# Designing a nanobody against a CopZ zinc binding domain-containing protein

Our target is a bacterial CopZ zinc binding domain-containing protein, or possibly one domain of it.

Target sequence: MAENCECPPEGGTTTREPATAGSSLACPACAQSGKTIDTLTLKAMLVHSLTELREVDYRFCRTSECSVVYYSADGEQQFLERDLRETVHNKHPDDDGVFVCYCFRHTPQSIKRELAETGLSTVVASITAGIQAGQCACDIRNPQGDCCLGNVHAVVERAVVVDSASLRSTAS

Starting nanobody, numbered sequentially along the chain: QVQLVESGGGLVQAEGSLRLSCLVSGDTIEYYGMGWYRQAPGKQREFVARIYKDDRTEYADSVRGRFTISKDNSKKTLYLQMGSLQPEDTAVYYCRLVSVRTYWGQGTQVTVSS

Predicted structure:
């Protein structure tokens, strides 16, 4: 990935702006504050003609239970998951078959399989190496438009905790 | 092709009731927020009521307690039950659906006589 890939290692996109900073731009379906998203990401994700896009800011709806993925700041457009080329990890946190890393095509299932088969998870190191080699394109491959490492870390941490709990339970 | 067709408007006496319908064709309505707007002669179009995908509702202050918005996903129809109608409610009423673009119906005239 070029040095423009914003994939911070500190647990993904930590927002410095609380929900109140964008409250006037709340998701029209769930009323929660969404995250600003680059129009380039929408251009990469939408299955519709790009002539449908407006000259306004867009936001990503972060609410897992909400059907809306993207919405326009002017209230004139909403896009659902069916309007995208990808299934959105954020909308399916318990579906191990949905990509958690789109650039390098990792799923929770593949992460859990490696851990079960080898006792180790190499996915964070592998993604980091790909980023350092300039191979990442999160802005056009991830529906969230940002680095996948935060979501990947969360998946690995849950899988390691579950695996450790299973070993202790079996031993007793 | 998404189309919205309003019906149920007409002439009604003050304190009367009307029910507006908005039939949507070309898509489902269960995933989208929808709303009613109105425009009186010589005035700007104004918000009346909105219903979200999860059935939460919002109303303009001028109609709260008198109007009820609802929908029937299987019939692809949005409703506006209007009660305690006043001459100030006289307007063309429009249905709105927001999806990949905003869709409006043709409007239905409501006239409230005193």
């Amino acid at each position: 990935m070029a040095e423009n890939c914003e994939c911070p290692p500190e647990g993904g996109t930590t927002t410095r702006e609380p929900a109140t900073a964008g409250s006037s731009l709340a998701c029209p379906a769930c009323a929660q504050s969404g995250k600003t998203i680059d129009t380039l990401t929408l251009k990469a994700m939408l299955v519709h003609s790009l002539t449908e896009l407006r000259e306004v800011d867009y936001r990503f709806c972060r609410t897992s239970e909400c059907s809306v993925v993207y919405y326009s700041a002017d209230g004139e457009q909403q896009f659902l998951e069916r309007d995208l080329r990808e299934t959105v990890h954020n909308k399916h946190p318990d579906d191990d078959g949905v990509f958690v890393c789109y650039c390098f095509r990792h799923t929770p299932q593949s992460i859990k399989r490696e851990l079960a088969e080898t006792g180790l998870s190499t996915v964070v190191a592998s993604i980091t190496a790909g980023i350092q080699a300039g191979q990442c394109a999160c802005d056009i491959r991830n529906p969230q438009g940002d680095c996948c490492l935060g979501n990947v870390h969360a998946v690995v941490e849950r899988a390691v905790v579950v695996d450790s709990a299973s070993l202790r339970s079996t031993a007793s | 092709q998404v189309q919205l067709v309003e019906s149920g408007g007409g002439l009604v006496q003050a304190e009367g009731s009307l029910r507006l319908s908005c039939l949507v064709s070309g898509d489902t309505i269960e995933y989208y927020g929808m709303g009613w707007y109105r425009q009186a002669p010589g005035k700007q179009r104004e918000f009346v009521a909105r219903i979200y995908k999860d059935d939460r509702t919002e109303y303009a202050d001028s109609v709260r307690g008198r109007f009820t918005i609802s929908k029937d996903n299987s019939k692809k129809t949005l409703y506006l039950q209007m009660g305690s109608l006043q001459p100030e409610d006289t307007a063309v009423y429009y249905c709105r659906l927001v999806s990949v673009r905003t869709y409006w119906g043709q409007g239905t005239q409501v006239t409230v006589s005193s």

Every structure we discuss, and every gain, loss or tie in binding, is a computational estimate rather than a measurement.

## 1. Lysine 53 to threonine

We begin in the binder's CDR2, where Lys53 rests against the target's Ser67. Changing it to threonine yields a tighter predicted binder than the starting design.

Thr53 sits against target Ala29 and makes two hydrogen bonds to its backbone. Binder Tyr52 also takes over a contact with target Cys30 from binder Arg56. A short polar side chain seems to suit this loop, whose backbone offers partners at close range. We carry Thr53 forward in the running best.

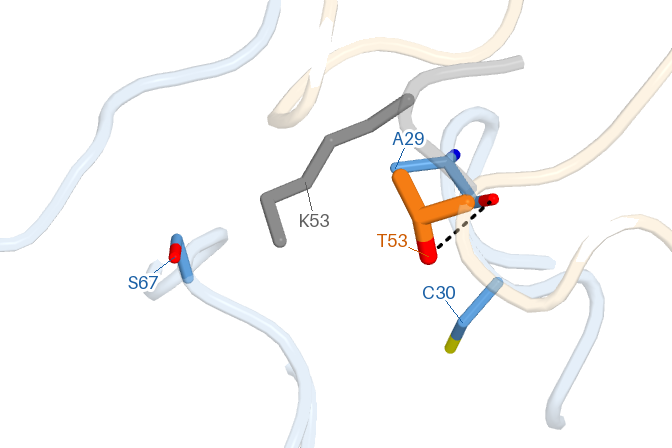
Lysine 53 to threonine near target Ala29, Cys30 and Ser67, with the old side chain gray, the new one orange and the target blue. Only one of the repeated predictions is pictured each time, with dashes for its possible hydrogen bonds; the text counts only contacts that most of the models share.

## 2. Tyrosine 52 to phenylalanine

Next door, binder Tyr52 lies along the target loop from Pro28 to Ala31. From what the model says, substituting phenylalanine likely has little effect on binding.

Phe52 touches the same four residues, suggesting that the ring does the work and the hydroxyl is dispensable. The running best keeps tyrosine.

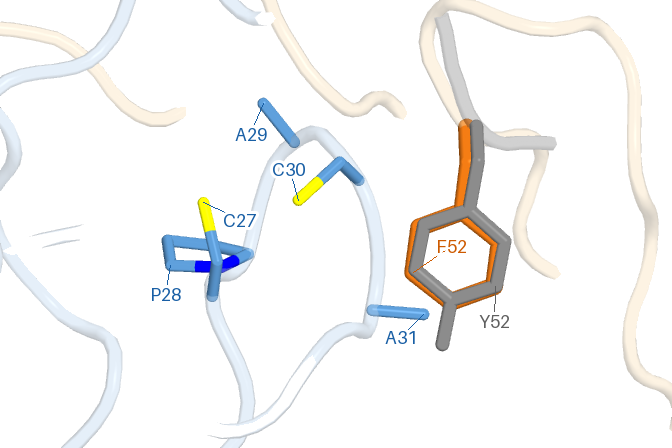
Tyrosine 52 to phenylalanine beside target residues Cys27 to Ala31.

## 3. Serine 99 to alanine

Now to CDR3, where binder Ser99 forms a backbone-to-backbone hydrogen bond with target Gln78. With alanine in its place, the binder's predicted hold on the target stays about the same.

The bond survives, as we might expect when it needs no side chain. The serine hydroxyl apparently adds little, and the running best is unchanged.

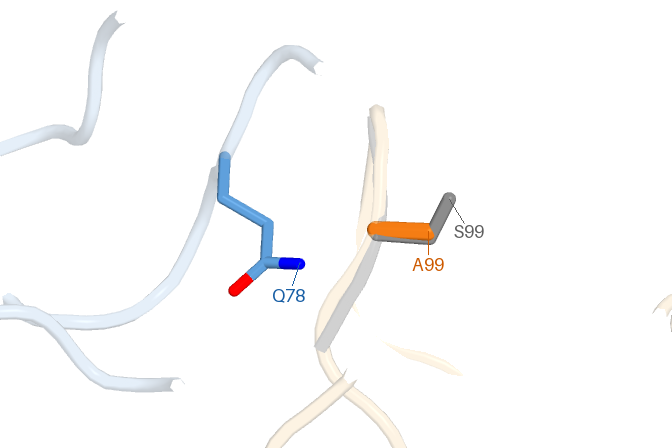
Serine 99 to alanine at target Gln78.

## 4. Valine 98 to tyrosine

Binder Val98 nestles among the target's Pro28, Glu76 and Gln77. Put tyrosine here, and predicted binding goes down sharply.

The model cannot settle on a reliable arrangement of the complex, so we have no new contacts to inspect. A large ring plausibly overfills the space between the target's loop and strand. We keep valine.

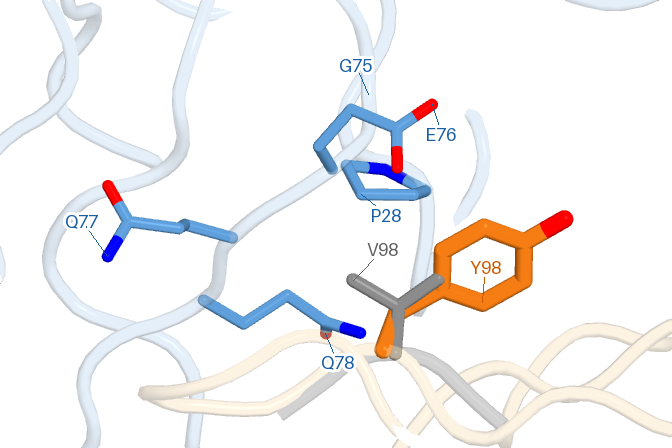
Valine 98 to tyrosine, with target Pro28 and Gly75 to Gln78.

## 5. Arginine 96 to isoleucine

Binder Arg96 forms a salt bridge with target Glu76 and a hydrogen bond to the backbone of Gly75. Isoleucine at this position yields a looser predicted binder.

Ile96 finds no lasting contact with the target. A hydrocarbon side chain can replace neither polar interaction, and a new contact between binder Val98 and target Gln78 apparently cannot compensate. Arginine stays.

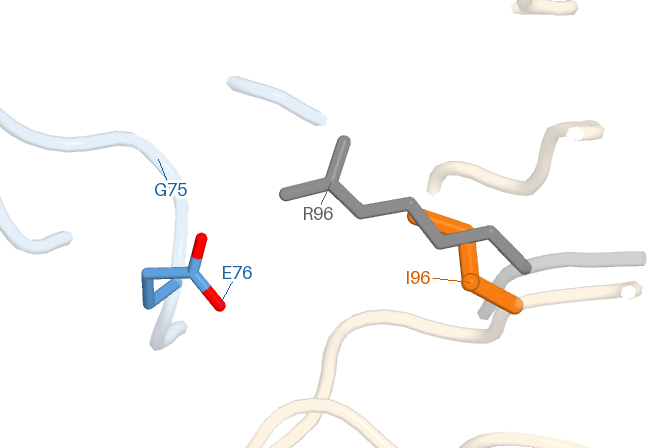
Arginine 96 to isoleucine near target Gly75 and Glu76.

## 6. Valine 98 to threonine

We return to binder Val98, against target Pro28, Glu76 and Gln77. According to the model, threonine here likely diminishes binding.

Thr98 lies along target Glu76 to Gln78, with a backbone hydrogen bond to Gln78, but loses Pro28. Binder Val100 meanwhile picks up target Glu52. Threonine has nearly valine's shape, so the cost may come from placing a hydroxyl where a methyl fits better. Valine remains.

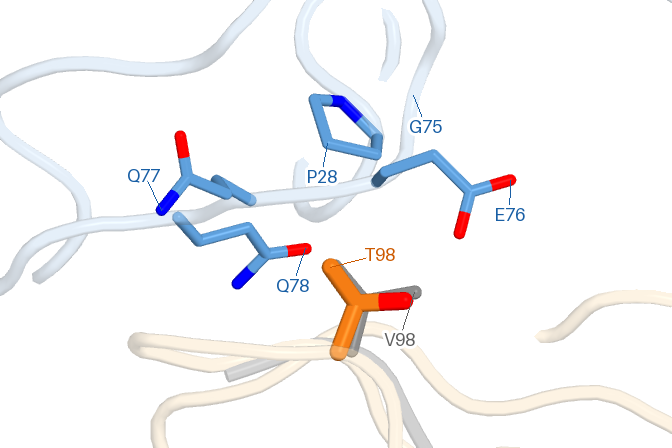
Valine 98 to threonine, with target Pro28 and Gly75 to Gln78.

## 7. Tyrosine 32 to isoleucine

In CDR1, binder Tyr32 leans on target Gln78 and Leu80 and hydrogen-bonds to Arg82. With isoleucine present, the binder's hold is expected to loosen.

Ile32 only grazes Gln78, and binder Tyr52 loses target Cys30. Hydrophobicity alone seems insufficient without the ring's reach. We keep tyrosine.

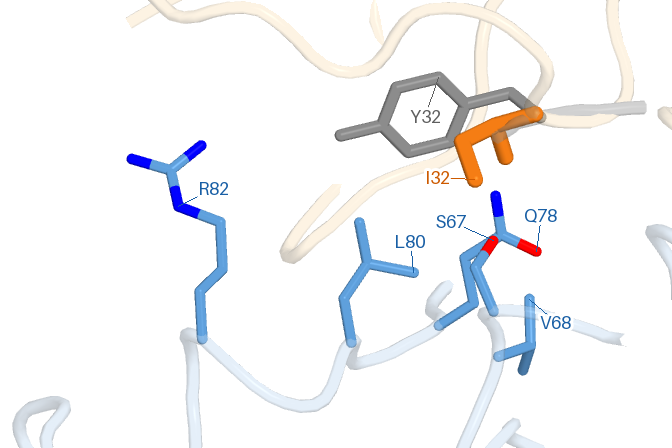
Tyrosine 32 to isoleucine, with target Ser67, Val68, Gln78, Leu80 and Arg82.

## 8. Aspartate 27 to lysine

Also in CDR1, binder Asp27 makes a salt bridge with target Arg82. Swap in lysine, and predicted binding goes down.

Two positive charges now sit close together, so we have probably traded attraction for repulsion. The running best retains aspartate.

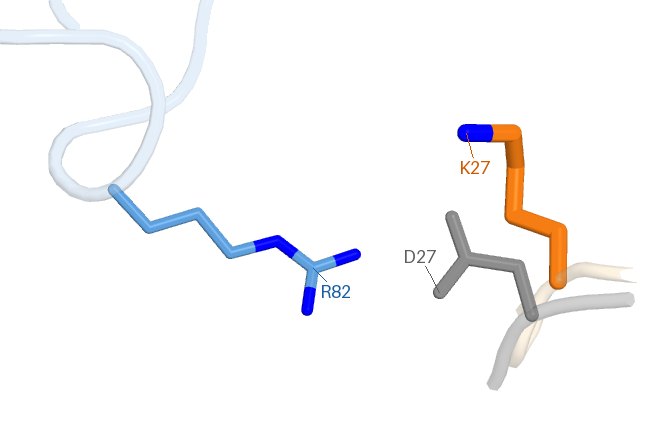
Aspartate 27 to lysine opposite target Arg82.

## 9. Glycine 33 to arginine

Binder Gly33 just brushes target Pro28 and Ala29. Arginine, introduced here, yields a looser binder in the model.

Arg33 presses against Pro28 and hydrogen-bonds to the backbone of target Gly75. But binder Tyr52 loses Ala29, Cys30 and Ala31 on the target. The added bulk seems to disrupt packing worth more than the new contacts, so glycine stays.

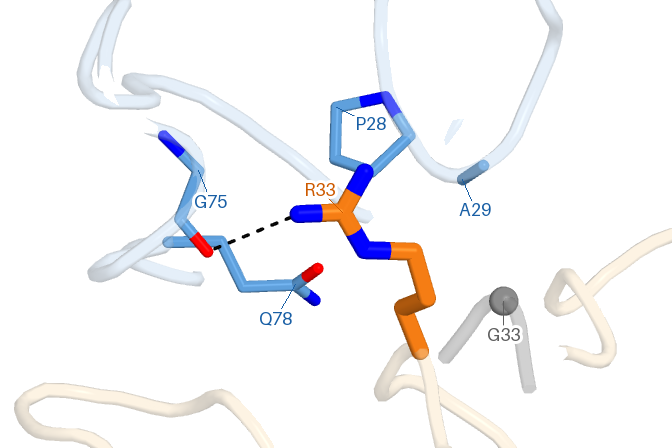
Glycine 33 to arginine, with target Pro28, Ala29, Gly75 and Gln78.

## 10. Valine 100 to isoleucine

Binder Val100 sits against target His48 and Phe79, while its backbone hydrogen-bonds to Gln77 and Gln78. The model says that isoleucine likely enhances binding.

Ile100 has exactly the same partners, so these alone do not explain the gain. Perhaps the extra carbon fills the space beside the two rings more snugly. Ile100 joins Thr53 in the running best.

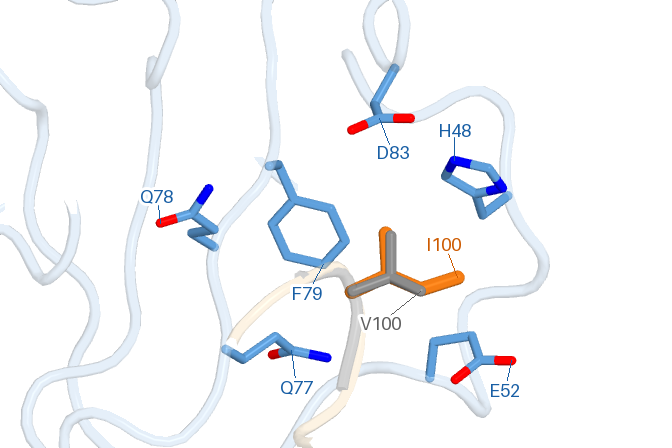
Valine 100 to isoleucine, with target His48, Glu52, Gln77 to Phe79 and Asp83.

## 11. Tyrosine 52 to lysine

Back in CDR2, binder Tyr52 covers target Pro28 to Ala31. With lysine there, the predicted hold loosens.

Lys52 makes no stable contact. Binder Thr53 loses its backbone-to-backbone bond with target Ala29, and binder Val98 loses target Pro28, although binder Ile100 gains target Glu52. A flexible, charged chain is probably a poor substitute for a flat ring on this largely nonpolar loop. We keep tyrosine.

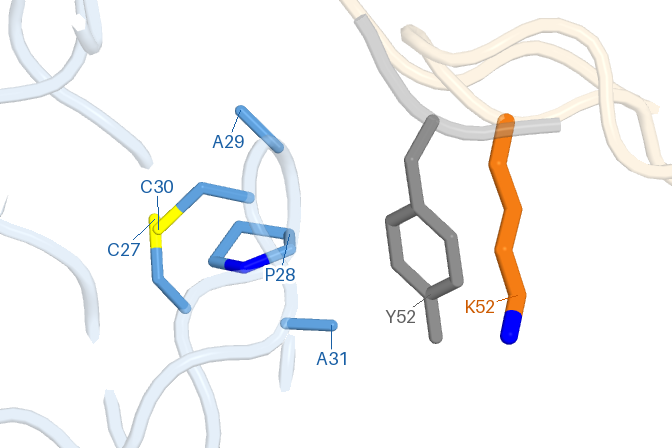
Tyrosine 52 to lysine beside target residues Cys27 to Ala31.

## 12. Valine 98 to leucine

Consider binder Val98 again, among target Pro28, Glu76 and Gln77. Change it to leucine, and predicted binding falls steeply.

As with tyrosine, no dependable model of the complex emerges. Leucine is only one carbon larger, but branches farther from the backbone. Together, the three substitutions suggest a tight site that wants both valine's shape and its nonpolar character. Valine stays.

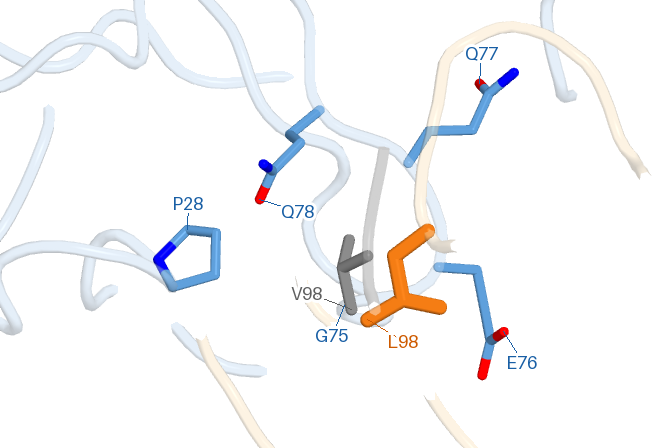
Valine 98 to leucine, with target Pro28 and Gly75 to Gln78.

## 13. Tyrosine 32 to alanine

Binder Tyr32 contacts target Gln78, Leu80 and Arg82. Alanine in its place yields a looser predicted binder.

Ala32 keeps only a faint contact with Gln78, and binder Val98 slips off target Pro28. Like isoleucine, alanine seems unable to reach Leu80 and Arg82. The running best is unchanged.

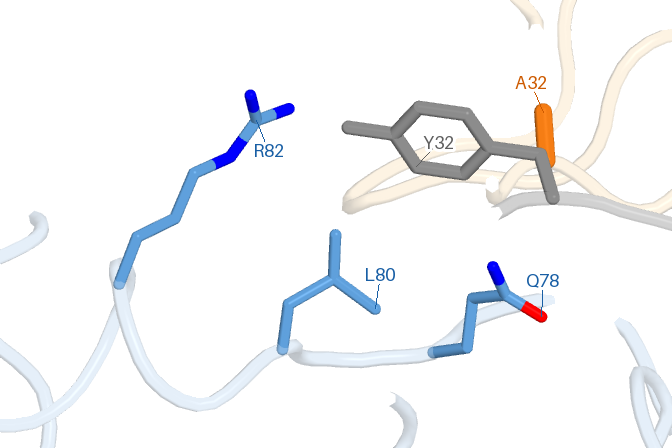
Tyrosine 32 to alanine near target Gln78, Leu80 and Arg82.

## 14. Isoleucine 100 to tryptophan

Binder Ile100 touches target His48 and Phe79 and bonds through its backbone to Gln77 and Gln78. From what the model says, tryptophan likely diminishes binding a great deal.

Yet Trp100 keeps all those partners and adds target Glu52, so the contacts do not account for the drop. A site that welcomes one extra carbon may be strained by a double ring. We keep isoleucine.

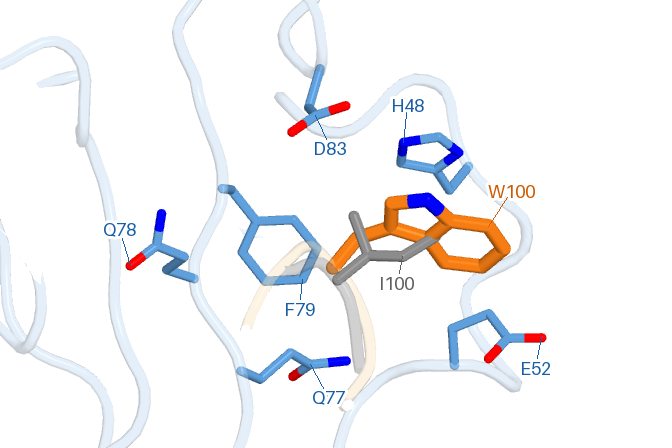
Isoleucine 100 to tryptophan, with target His48, Glu52, Gln77 to Phe79 and Asp83.

## 15. Tyrosine 52 to serine

Binder Tyr52, you recall, spans target Pro28 to Ala31. With serine present, the binder's hold is predicted to loosen greatly.

Ser52 touches only Ala29, hydrogen-bonding to its backbone. Binder Thr53 loses a bond to that same backbone, and binder Val98 loses target Pro28. Comparing serine and lysine with phenylalanine, we infer that broad aromatic coverage is what matters. Tyrosine remains.

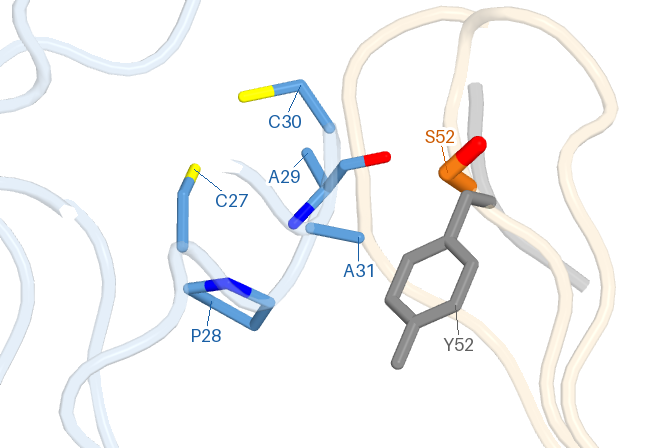
Tyrosine 52 to serine beside target residues Cys27 to Ala31.

## 16. Serine 99 to tyrosine

Binder Ser99 meets the target only through its backbone bond to Gln78. Put tyrosine here, and predicted binding goes up.

Tyr99 preserves that bond, lies against target Leu80 and Asp83, and hydrogen-bonds to Arg82 and Asp83. Binder Ile100 also gains target Glu52. In exchange, binder Tyr31 and Tyr32 lose contacts with target Gln78, and binder Val98 loses target Pro28.

Tyrosine appears to profit from a surface that neither serine nor alanine reaches. We add Tyr99 to the running best.

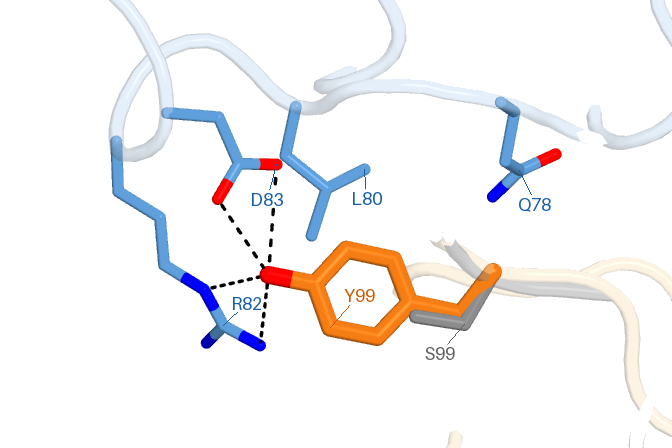
Serine 99 to tyrosine, with target Gln78, Leu80, Arg82 and Asp83.

## 17. Tyrosine 32 to phenylalanine

Binder Tyr32 now rests on target Leu80 and hydrogen-bonds to Arg82. Phenylalanine yields a binder predicted to be about equivalent to the running best.

Phe32 keeps Leu80 but gives up the hydrogen bond, while binder Tyr99 gains packing against target Gln78. Set beside isoleucine and alanine, this points to the ring as the important part, though Tyr99's own bond to Arg82 may soften the loss. We retain Tyr32.

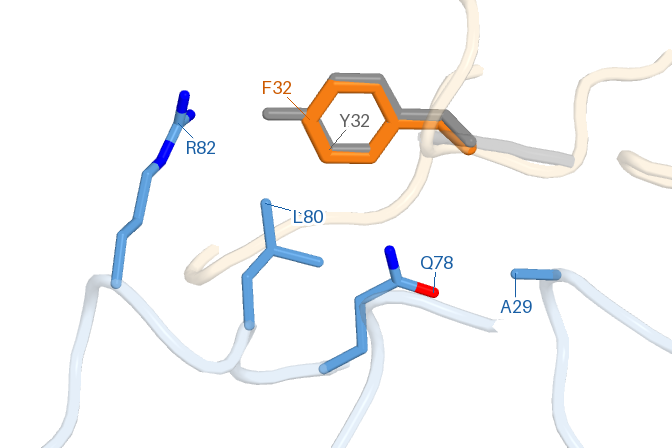
Tyrosine 32 to phenylalanine, with target Ala29, Gln78, Leu80 and Arg82.

## 18. Tyrosine 99 to asparagine

Binder Tyr99 engages target Leu80, Arg82 and Asp83, besides its backbone bond to Gln78. The model says that asparagine likely diminishes binding.

Asn99 keeps only the backbone bond. Binder Val98 trades its hydrogen bond to target Gln78 for packing, and binder Ile100 loses target Glu52. Polarity without tyrosine's length and ring seems insufficient, so Tyr99 stays.

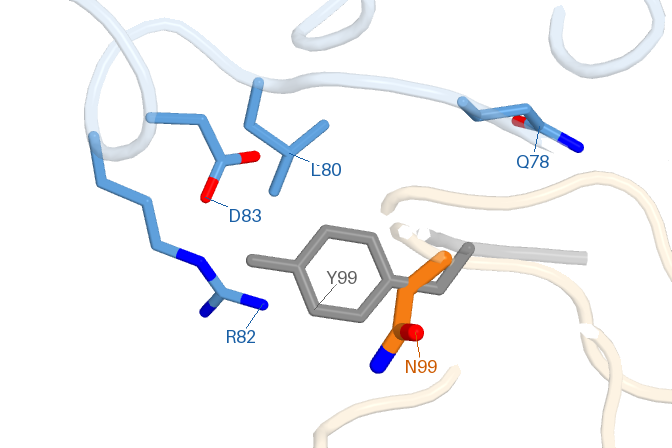
Tyrosine 99 to asparagine, with target Gln78, Leu80, Arg82 and Asp83.

## What this target wants

Our best design carries three substitutions: lysine 53 to threonine, valine 100 to isoleucine and serine 99 to tyrosine. It is predicted to bind far better than the start, with a confidently modelled interface.

Final sequence: QVQLVESGGGLVQAEGSLRLSCLVSGDTIEYYGMGWYRQAPGKQREFVARIYTDDRTEYADSVRGRFTISKDNSKKTLYLQMGSLQPEDTAVYYCRLVYIRTYWGQGTQVTVSS

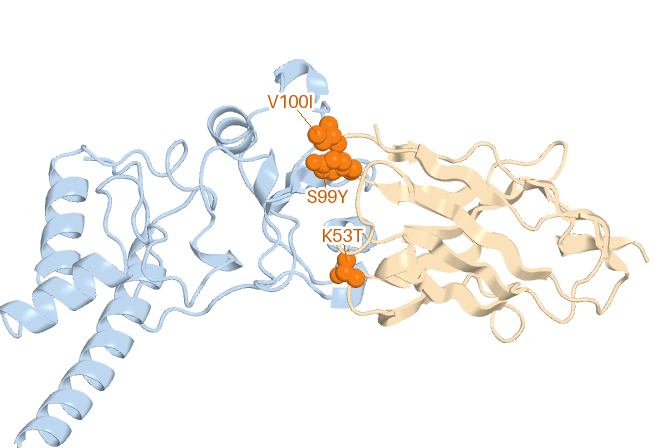
The final complex, with the target pale blue, the binder pale orange and the substituted side chains as orange spheres.

The predictions favor a CDR3 that bonds through its backbone to the target strand around Gln78. There the binder needs a compact, nonpolar valine at 98, a tyrosine at 99 reaching Leu80, Arg82 and Asp83, and a medium-sized isoleucine at 100 against His48 and Phe79.

They also favor aromatic rings at binder position 52, over the target's Pro28 to Ala31 loop, and at 32, against target Leu80. Binder Thr53 supplies hydrogen bonds to that loop, while binder Asp27 and Arg96 complement the charges of target Arg82 and Glu76.

Finally, the predictions argue against added bulk at binder positions 33 and 98, a hydroxyl at 98, tryptophan at 100, removing the rings at 32, 52 or 99, and breaking either salt bridge.